# A nanobody on the helical face of a YlbF family regulator

The surface covered by this nanobody belonged to a YlbF family regulator from Gammaproteobacteria. It was a helical face on which charged and amide side chains surrounded a few aliphatic ones, and all three binding loops of the nanobody (CDR1, CDR2 and CDR3) reached it. Nothing was measured experimentally: every structure and binding effect described here was a computational prediction.

Target sequence: MTTQVHALIKESPELAQDLQDMCDDDANFARQAAEFAVLAERLAAVQAGNESLSAEDRLLLEQQCSAQQAILLRKLTHPAGGCCGGCGG

Starting nanobody: QVQLQESGGGLVQAGGSLRLSCAASGRTLILSDMGWFRQAPGKEREFVAAVSLITGGTYYADSVKGRFTISRDNAKNTVFLQMNSLKPEDTAVYYCAGGEQPDNPEDSSDFDYWGKGTQVTVSS

Folding the sequences together gives this model.
């Protein structure tokens, strides 16, 4: 399990296998997951006081993390490819 | 809120090299990716290369892979495109693009900010 995959499943651990499968199969998803992991790590450092940002930049970082996480979780639960009947989801 | 300015274009003979630069200014923290697209006369704009300003990961069109290199400076406000082994078919206007979390960095519609373009002409 890659670092970016670990950061995402911290919030939704029940999706761990689906997450790994999507990263293996979809290069754009893997890219977005890697970006989220870096953003999430930076936000944690800011929240812990190990890095400082202005209030405006901190809000932007929080919004970027939330937005990227939502996109990734949506893709993970509604994968592209039009699976009918037998997909199982 | 973000302005992009390309430079480094020009005329070069086939087999030659050019280095394009794109300087970002304004509220550049909102950008997660920057890239290069190009458009030849009578053709649609096509993807060339992109880099994540967050991870440093790079992505290339198959037609330029091995010949072009995208990079960024440490401040992440400037992106470079080193173009080697240039061919006449590389002739185009090259556009710098910046995106706020593009879904597909190879898709020009996913980029929010664009420069005015710089002409690259490769003579045979």
């Amino acid at each position: 399990m890659t670092t970016q995959v670990h950061a995402l499943i911290k919030e939704s651990p029940e999706l761990a296998q689906d997450l790994q499968d999507m990263c293996d199969d979809d290069a754009n998803f893997a890219r977005q997951a890697a970006e989220f992991a870096v953003l999430a790590e930076r936000l944690a450092a800011v929240q812990a006081g190990n890095e400082s940002l202005s209030a405006e930049d901190r809000l932007l970082l929080e919004q970027q993390c939330s937005a990227q996480q939502a996109i990734l979780l949506r893709k993970l639960t509604h994968p592209a490819g039009g699976c009918c009947g037998g997909c199982g989801g | 809120q973000v302005q992009l300015q390309e430079s480094g274009g020009g005329l070069v003979q086939a087999g030659g090299s050019l280095r394009l630069s794109c300087a970002a200014s304004g509220r550049t923290l909102i950008l997660s990716d920057m890239g290069w697209f190009r458009q030849a006369p009578g053709k649609e704009r096509e993807f060339v290369a992109a880099v994540s300003l967050i991870t440093g990961g790079t992505y290339y069109a198959d037609s330029v892979k091995g010949r072009f290199t995208i990079s960024r400076d440490n401040a992440k406000n400037t992106v470079f495109l080193q173009m080697n082994s240039l061919k006449p078919e590389d002739t185009a206007v090259y556009y710098c693009a910046g995106g706020e979390q593009p879904d597909n960095p190879e898709d020009s519609s996913d980029f929010d900010y664009w420069g005015k373009g710089t002409q690259v002409t490769v003579s045979s």

Residues are numbered sequentially along each chain, without an antibody numbering scheme. Each trial made one mutation in the nanobody and compared it with the parent sequence, meaning the best design up to that point. The parent changed only when a mutation improved on it.

## The loop contacts with Leu60, Asn28 and Lys75

The first trial, Ile30Tyr, replaced a CDR1 side chain that rested against the target's Leu60. The predicted result was a setback. Tyrosine still lay against Leu60 but found no additional partner, which suggested that a compact aliphatic group suited this spot better than a large ring with a polar tip.

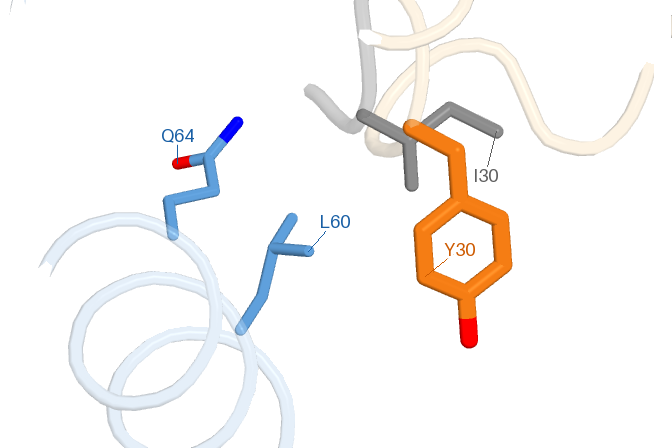
Ile30Tyr beside target Leu60 and Gln64, with the old side chain in gray, the new one in orange and target residues in blue. The close-ups each come from a single predicted structure, whose polar contacts are dashed; the description keeps to bonds found in a majority of the models.

Asn104Asp put a negative charge on a CDR3 residue that packed against target Asn28. It made essentially no difference to modelled complex formation. The aspartate only grazed target Asn28 and Arg31, forming no salt bridge with the arginine, so the charge apparently earned nothing. Asn104 stayed.

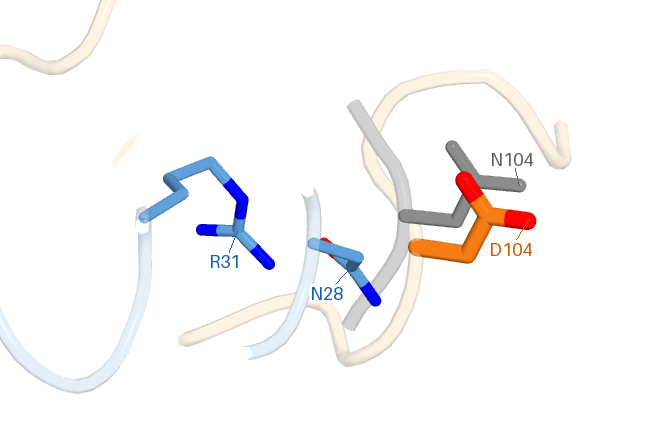
Asn104Asp near target Asn28 and Arg31.

Asp103Arg reversed the charge of its neighbour, which formed a salt bridge with target Lys75, a hydrogen bond with Gln32 and, through its backbone, another with Arg31. Relative to the parent sequence, the variant reduced predicted binding. It could not be placed reliably on the target. A long cation facing Lys75 would probably have turned attraction into repulsion.

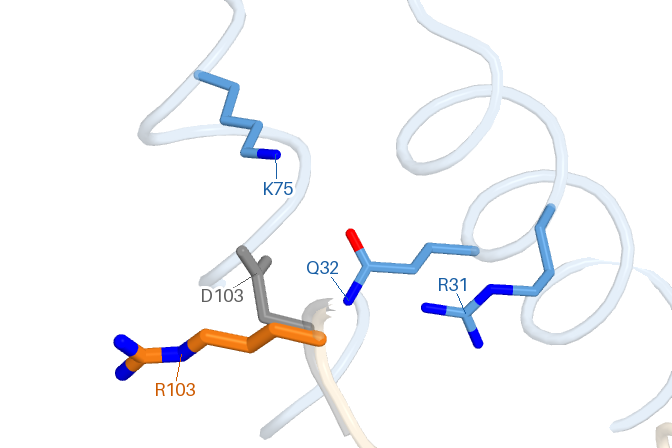
Asp103Arg with target Arg31, Gln32 and Lys75.

## Around Glu35 and the aliphatic patch

Ser32Arg lengthened a CDR1 residue that made only glancing contact with target Glu35. The computed outcome was a setback, and no dependable arrangement of the complex emerged. Although arginine might in principle have paired with the glutamate, there may have been too little room for it.

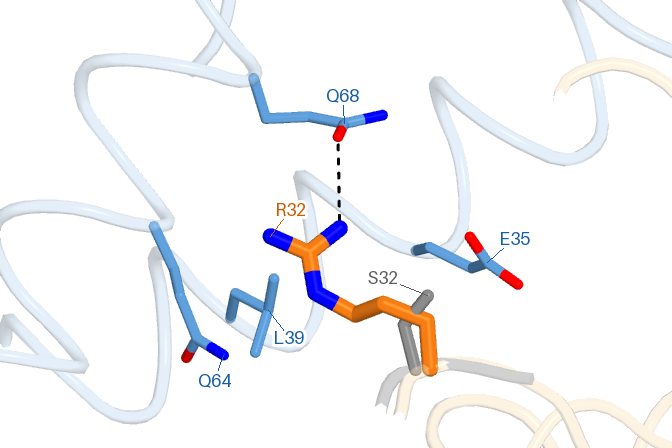
Ser32Arg among target Glu35, Leu39, Gln64 and Gln68.

Ile54Leu moved a branch point in the CDR2 side chain that lay against target Glu35, Val38 and Leu39. The consequence for complex formation was a predicted gain. Leucine kept the same three partners, while the nanobody's Arg27, over in CDR1, acquired salt bridges to target Glu56 and Asp57. Leucine's shape may have let the nanobody settle slightly differently, although the local contacts did not explain the gain. Leu54 entered the parent sequence.

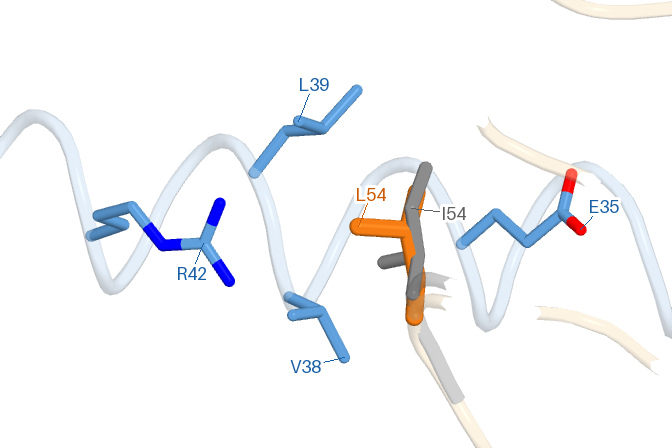
Ile54Leu with target Glu35, Val38, Leu39 and Arg42.

## The residues bordering Arg31 and Glu35

Asn104Gly removed a side chain that, in the new parent, only brushed target Asn28 and Arg31. The variant sharply reduced predicted binding, and its position on the target became uncertain. Such light contacts could hardly account for this. Since aspartate had been tolerated here, a likelier explanation was that glycine made CDR3 too flexible to hold its shape.

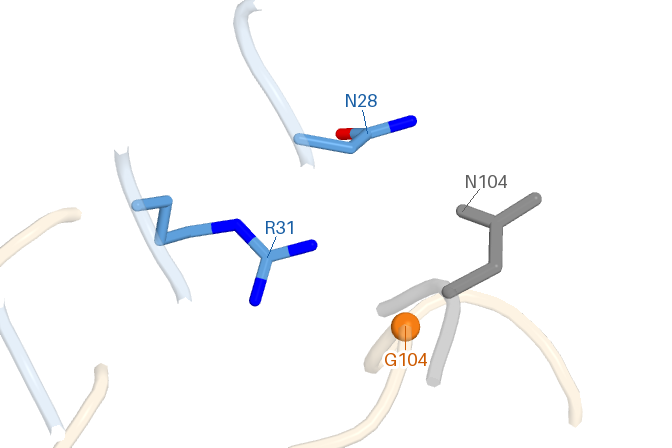
Asn104Gly near target Asn28 and Arg31.

Ser32Arg was then tried in the Leu54 background, where the serine still lay just within reach of target Glu35. This time the predicted setback was severe, again without a trustworthy model of the complex. The result in two backgrounds suggested that a sparsely contacting residue need not have free space around it.

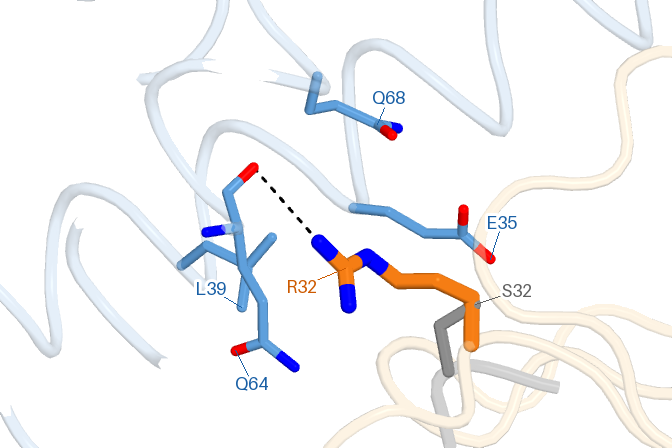
Ser32Arg in the Leu54 background, with target Glu35, Leu39, Gln64 and Gln68.

Asp103Gly deleted the carboxylate that paired with target Lys75, at a residue that also bonded to Gln32 and now, through its backbone, to both Asn28 and Arg31. Modelled complex formation suffered a large loss, and no well-defined binding mode remained. Glycine introduced no opposing charge, so losing the aspartate's interactions, perhaps along with some loop rigidity, seemed to be enough.

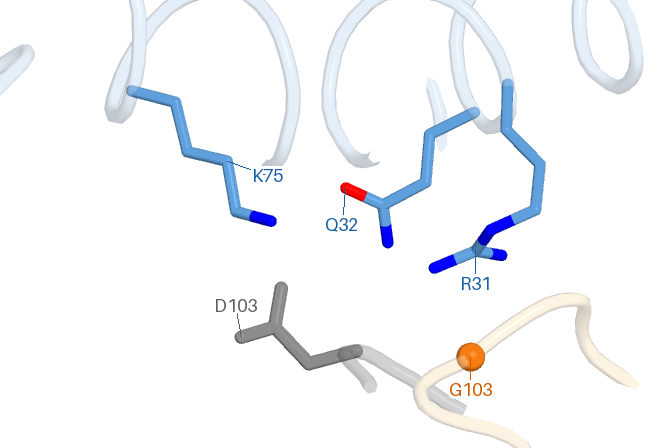
Asp103Gly with target Arg31, Gln32 and Lys75.

Asp33His changed a CDR1 residue in a mixed environment, salt-bridged to target Arg31 but close to the like charge of Glu35. Predicted binding fell below that of the parent sequence. Histidine hydrogen-bonded to both target residues and packed against Arg31, but the ion pair was gone. Elsewhere, nanobody Arg27 lost its bridge to Asp57, Ser52 its packing against Glu35, and Gln101 its hydrogen bond to Gln68. The pairing with Arg31 was apparently worth more than relief from the nearby negative charge.

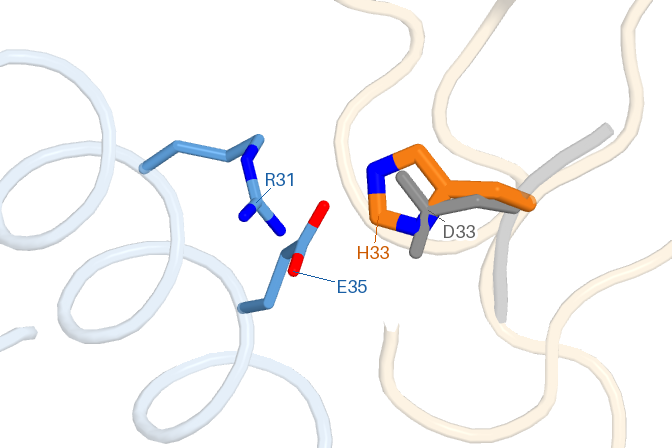
Asp33His with target Arg31 and Glu35.

Ser52Asn enlarged a CDR2 residue that sat against target Glu35 and hydrogen-bonded to it. The calculations indicated a major setback. Asparagine preserved both interactions, yet nanobody Asp33 lost its salt bridge to target Arg31, and Gln101 no longer packed against target Gln68. The extra bulk probably displaced neighbouring contacts even while its own hydrogen bond survived.

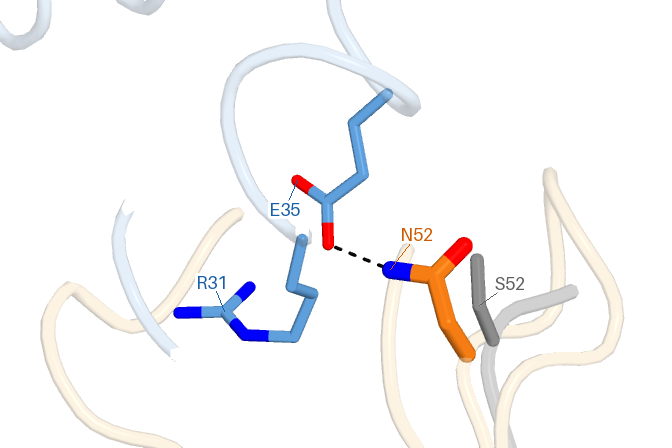
Ser52Asn with target Arg31 and Glu35.

Thr55Ala trimmed a CDR2 side chain that leaned on target Ala34 and Glu35. The effect on complex formation was a predicted loss. Alanine touched the same two residues, but nanobody Arg27 lost its packing and salt bridge with target Glu56. Threonine may have filled the space more fully and so helped to set the angle of the whole nanobody.

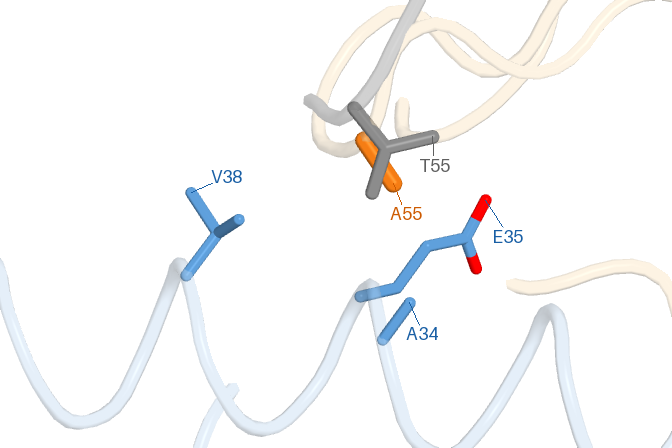
Thr55Ala beside target Ala34, Glu35 and Val38.

Ser52Asp exchanged the hydroxyl that bonded to target Glu35 for a carboxylate. This variant was expected to bind far more weakly than the parent. The aspartate still pressed against Glu35, now with like charges adjacent and no hydrogen bond. The salt bridges from nanobody Arg27 to Asp57 and from Asp33 to Arg31 also disappeared. Repulsion probably compounded the size problem suggested by asparagine.

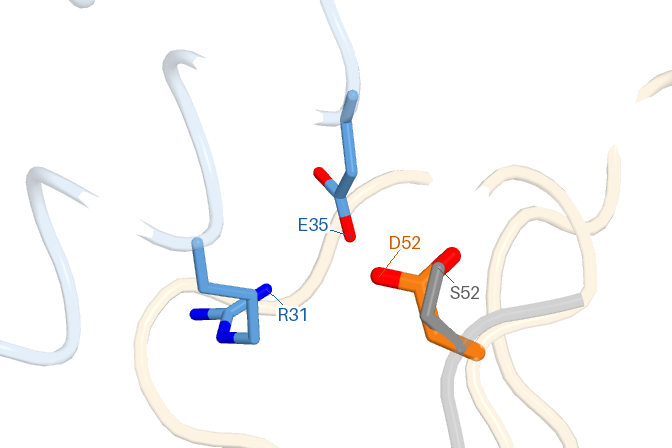
Ser52Asp with target Arg31 and Glu35.

## CDR3 beside Asn28, and the side chains of CDR1 and CDR2

Pro105Asn replaced a CDR3 ring that packed against target Arg31. The prediction was an improvement. Asparagine retained that packing and added a hydrogen bond from its backbone to target Asn28, although nanobody Gln101 lost its packing against Gln68. Proline has no backbone NH and restricts the shape of a loop, so its removal plausibly allowed the new bond. Asn105 was carried forward alongside Leu54.

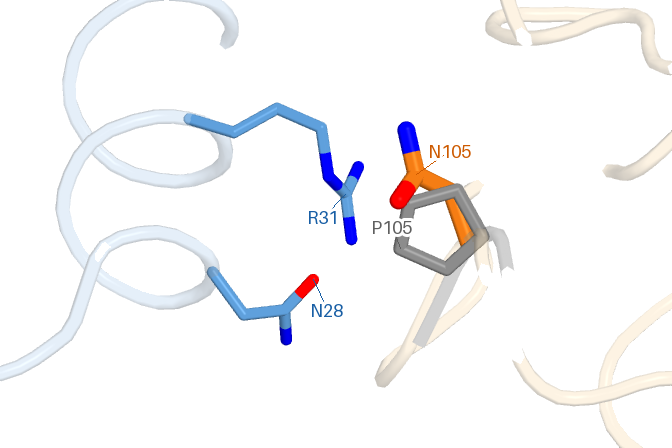
Pro105Asn beside target Asn28 and Arg31.

Ser52Tyr placed an aromatic ring where the small serine nestled against target Glu35 and bonded to it. The computed loss in complex formation was large, and the variant found no convincing position on the target. Amide, acid and ring had now all fared much worse than serine, most simply explained by a site with room for only a very small side chain.

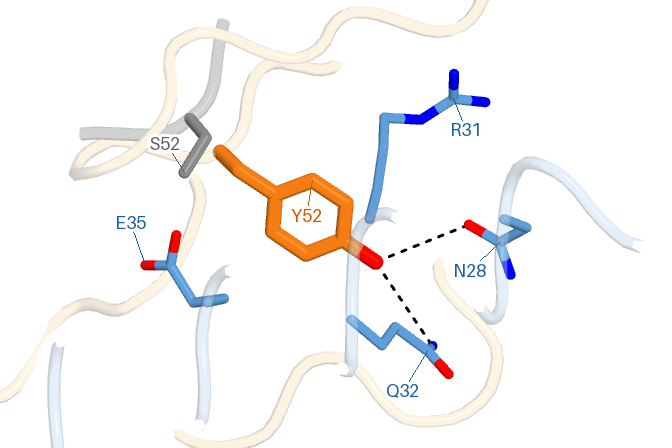
Ser52Tyr with target Asn28, Arg31, Gln32 and Glu35.

Asp33Ser removed the charge that paired with target Arg31 and lay near Glu35. It greatly reduced predicted binding, leaving no reliable model of the complex. As with histidine, escaping the glutamate's charge did not seem to repay the lost salt bridge. Serine may also have been too short to make the substitute contacts that histidine had managed.

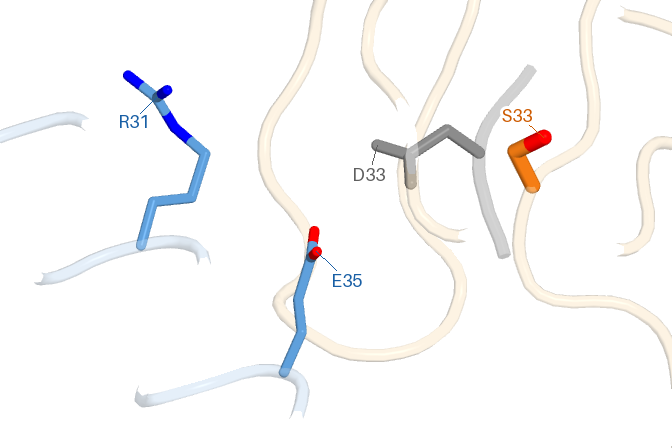
Asp33Ser with target Arg31 and Glu35.

Leu29Tyr enlarged a CDR1 side chain that lay across target Asp57 and Leu60. The modelled outcome was a severe setback, with the binding geometry unresolved. No new contacts could therefore be read, but the result echoed the neighbouring position 30: the surface around Leu60 appeared to suit aliphatic side chains better than tyrosine.

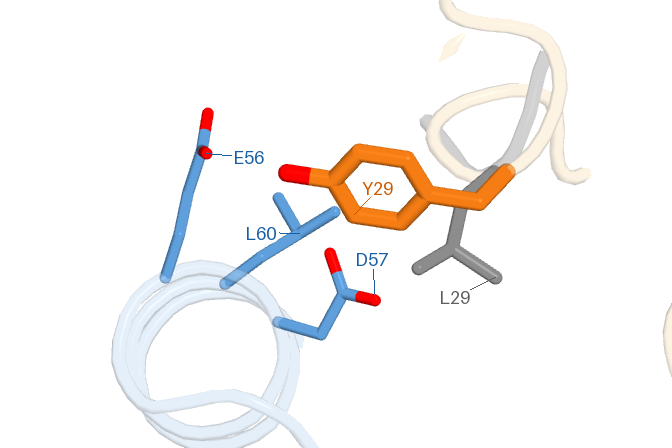
Leu29Tyr laid onto the earlier design's pose, beside target Glu56, Asp57 and Leu60.

## CDR3 between Lys75, Gln64 and Asn28

Asp103Asn kept the size of the aspartate but removed its charge, at the residue linking CDR3 to target Lys75, Gln32, Asn28 and Arg31. The consequence was a heavy predicted loss, and the complex could not be modelled with confidence. Asparagine can still form hydrogen bonds, so this was the clearest indication that the negative charge itself mattered, in keeping with the arginine and glycine results.

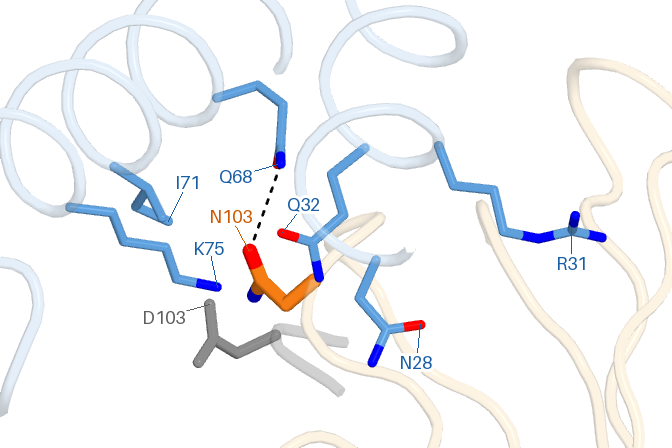
Asp103Asn among target Asn28, Arg31, Gln32, Gln68, Ile71 and Lys75.

Gln101Phe replaced a polar CDR3 residue that packed against target Gln64 and hydrogen-bonded both to its backbone and to Gln68. Relative to the parent sequence, it improved predicted binding. Phenylalanine gave up the hydrogen bonds, packed against both glutamines and reached target Leu39 as well. Covering this partly nonpolar surface probably paid better than polar bonds for which water could compete. Phe101 joined the parent sequence.

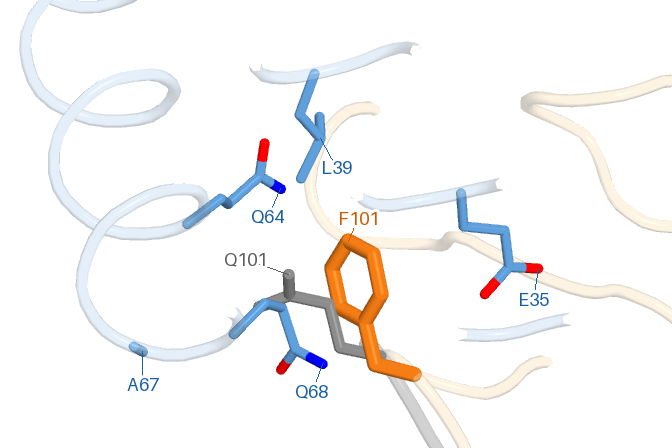
Gln101Phe among target Glu35, Leu39, Gln64, Ala67 and Gln68.

Asn105Ile put a hydrocarbon side chain on the residue that packed against target Arg31 and bonded through its backbone to Asn28. The change was predicted to be neutral. Isoleucine kept both interactions, although nanobody Asp103 lost its backbone bond to Arg31. That two such different residues performed alike supported the idea that the earlier gain came from freeing the backbone of proline. Asn105 was retained.

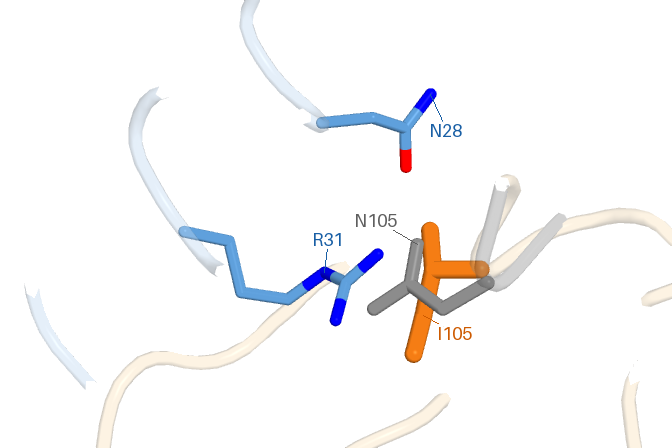
Asn105Ile beside target Asn28 and Arg31.

## The assembled interface

The best design carried Ile54Leu, Pro105Asn and Gln101Phe. It was predicted to bind far better than the starting nanobody, and its interface was modelled with confidence. The Arg27 salt bridges that had appeared with Leu54 were not among its contacts, so they were probably not essential.

Final nanobody: QVQLQESGGGLVQAGGSLRLSCAASGRTLILSDMGWFRQAPGKEREFVAAVSLLTGGTYYADSVKGRFTISRDNAKNTVFLQMNSLKPEDTAVYYCAGGEFPDNNEDSSDFDYWGKGTQVTVSS

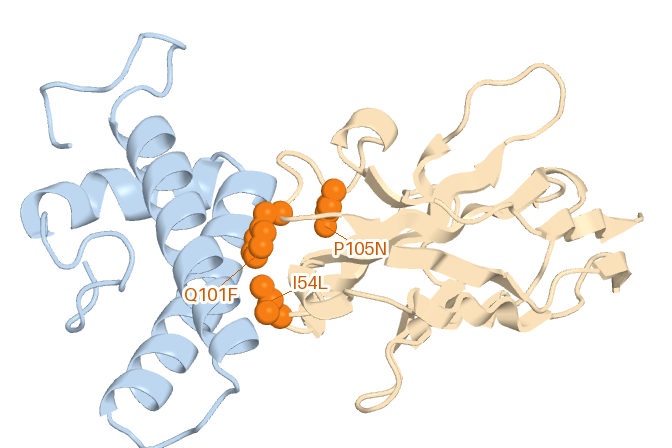
The final complex, with the target in pale blue, the nanobody in pale orange and the side chains that differ from the start as orange spheres.

## What the target favored

The predictions favored two acidic anchors on the nanobody: Asp33 opposite target Arg31, and Asp103 opposite target Lys75 and Gln32. Every replacement tried at either position lowered predicted binding, even the closely similar asparagine at 103. Target Glu35 was best met by the small hydroxyl of Ser52, with Thr55 resting alongside on Ala34.

The nonpolar part of the surface was best served by Leu54 on target Val38 and Leu39, and by the ring of Phe101 against Leu39, Gln64 and Gln68. Near target Asp57 and Leu60, the models preferred the aliphatic Leu29 and Ile30. Beside target Asn28, they favored a backbone able to hydrogen-bond at position 105, with either asparagine or isoleucine as the side chain, and accepted asparagine or aspartate at 104.

The changes to avoid, on these predictions, were loss of either anchoring charge, enlargement of Ser52, arginine at 32, tyrosine at 29 or 30, alanine at 55 and glycine at 103 or 104.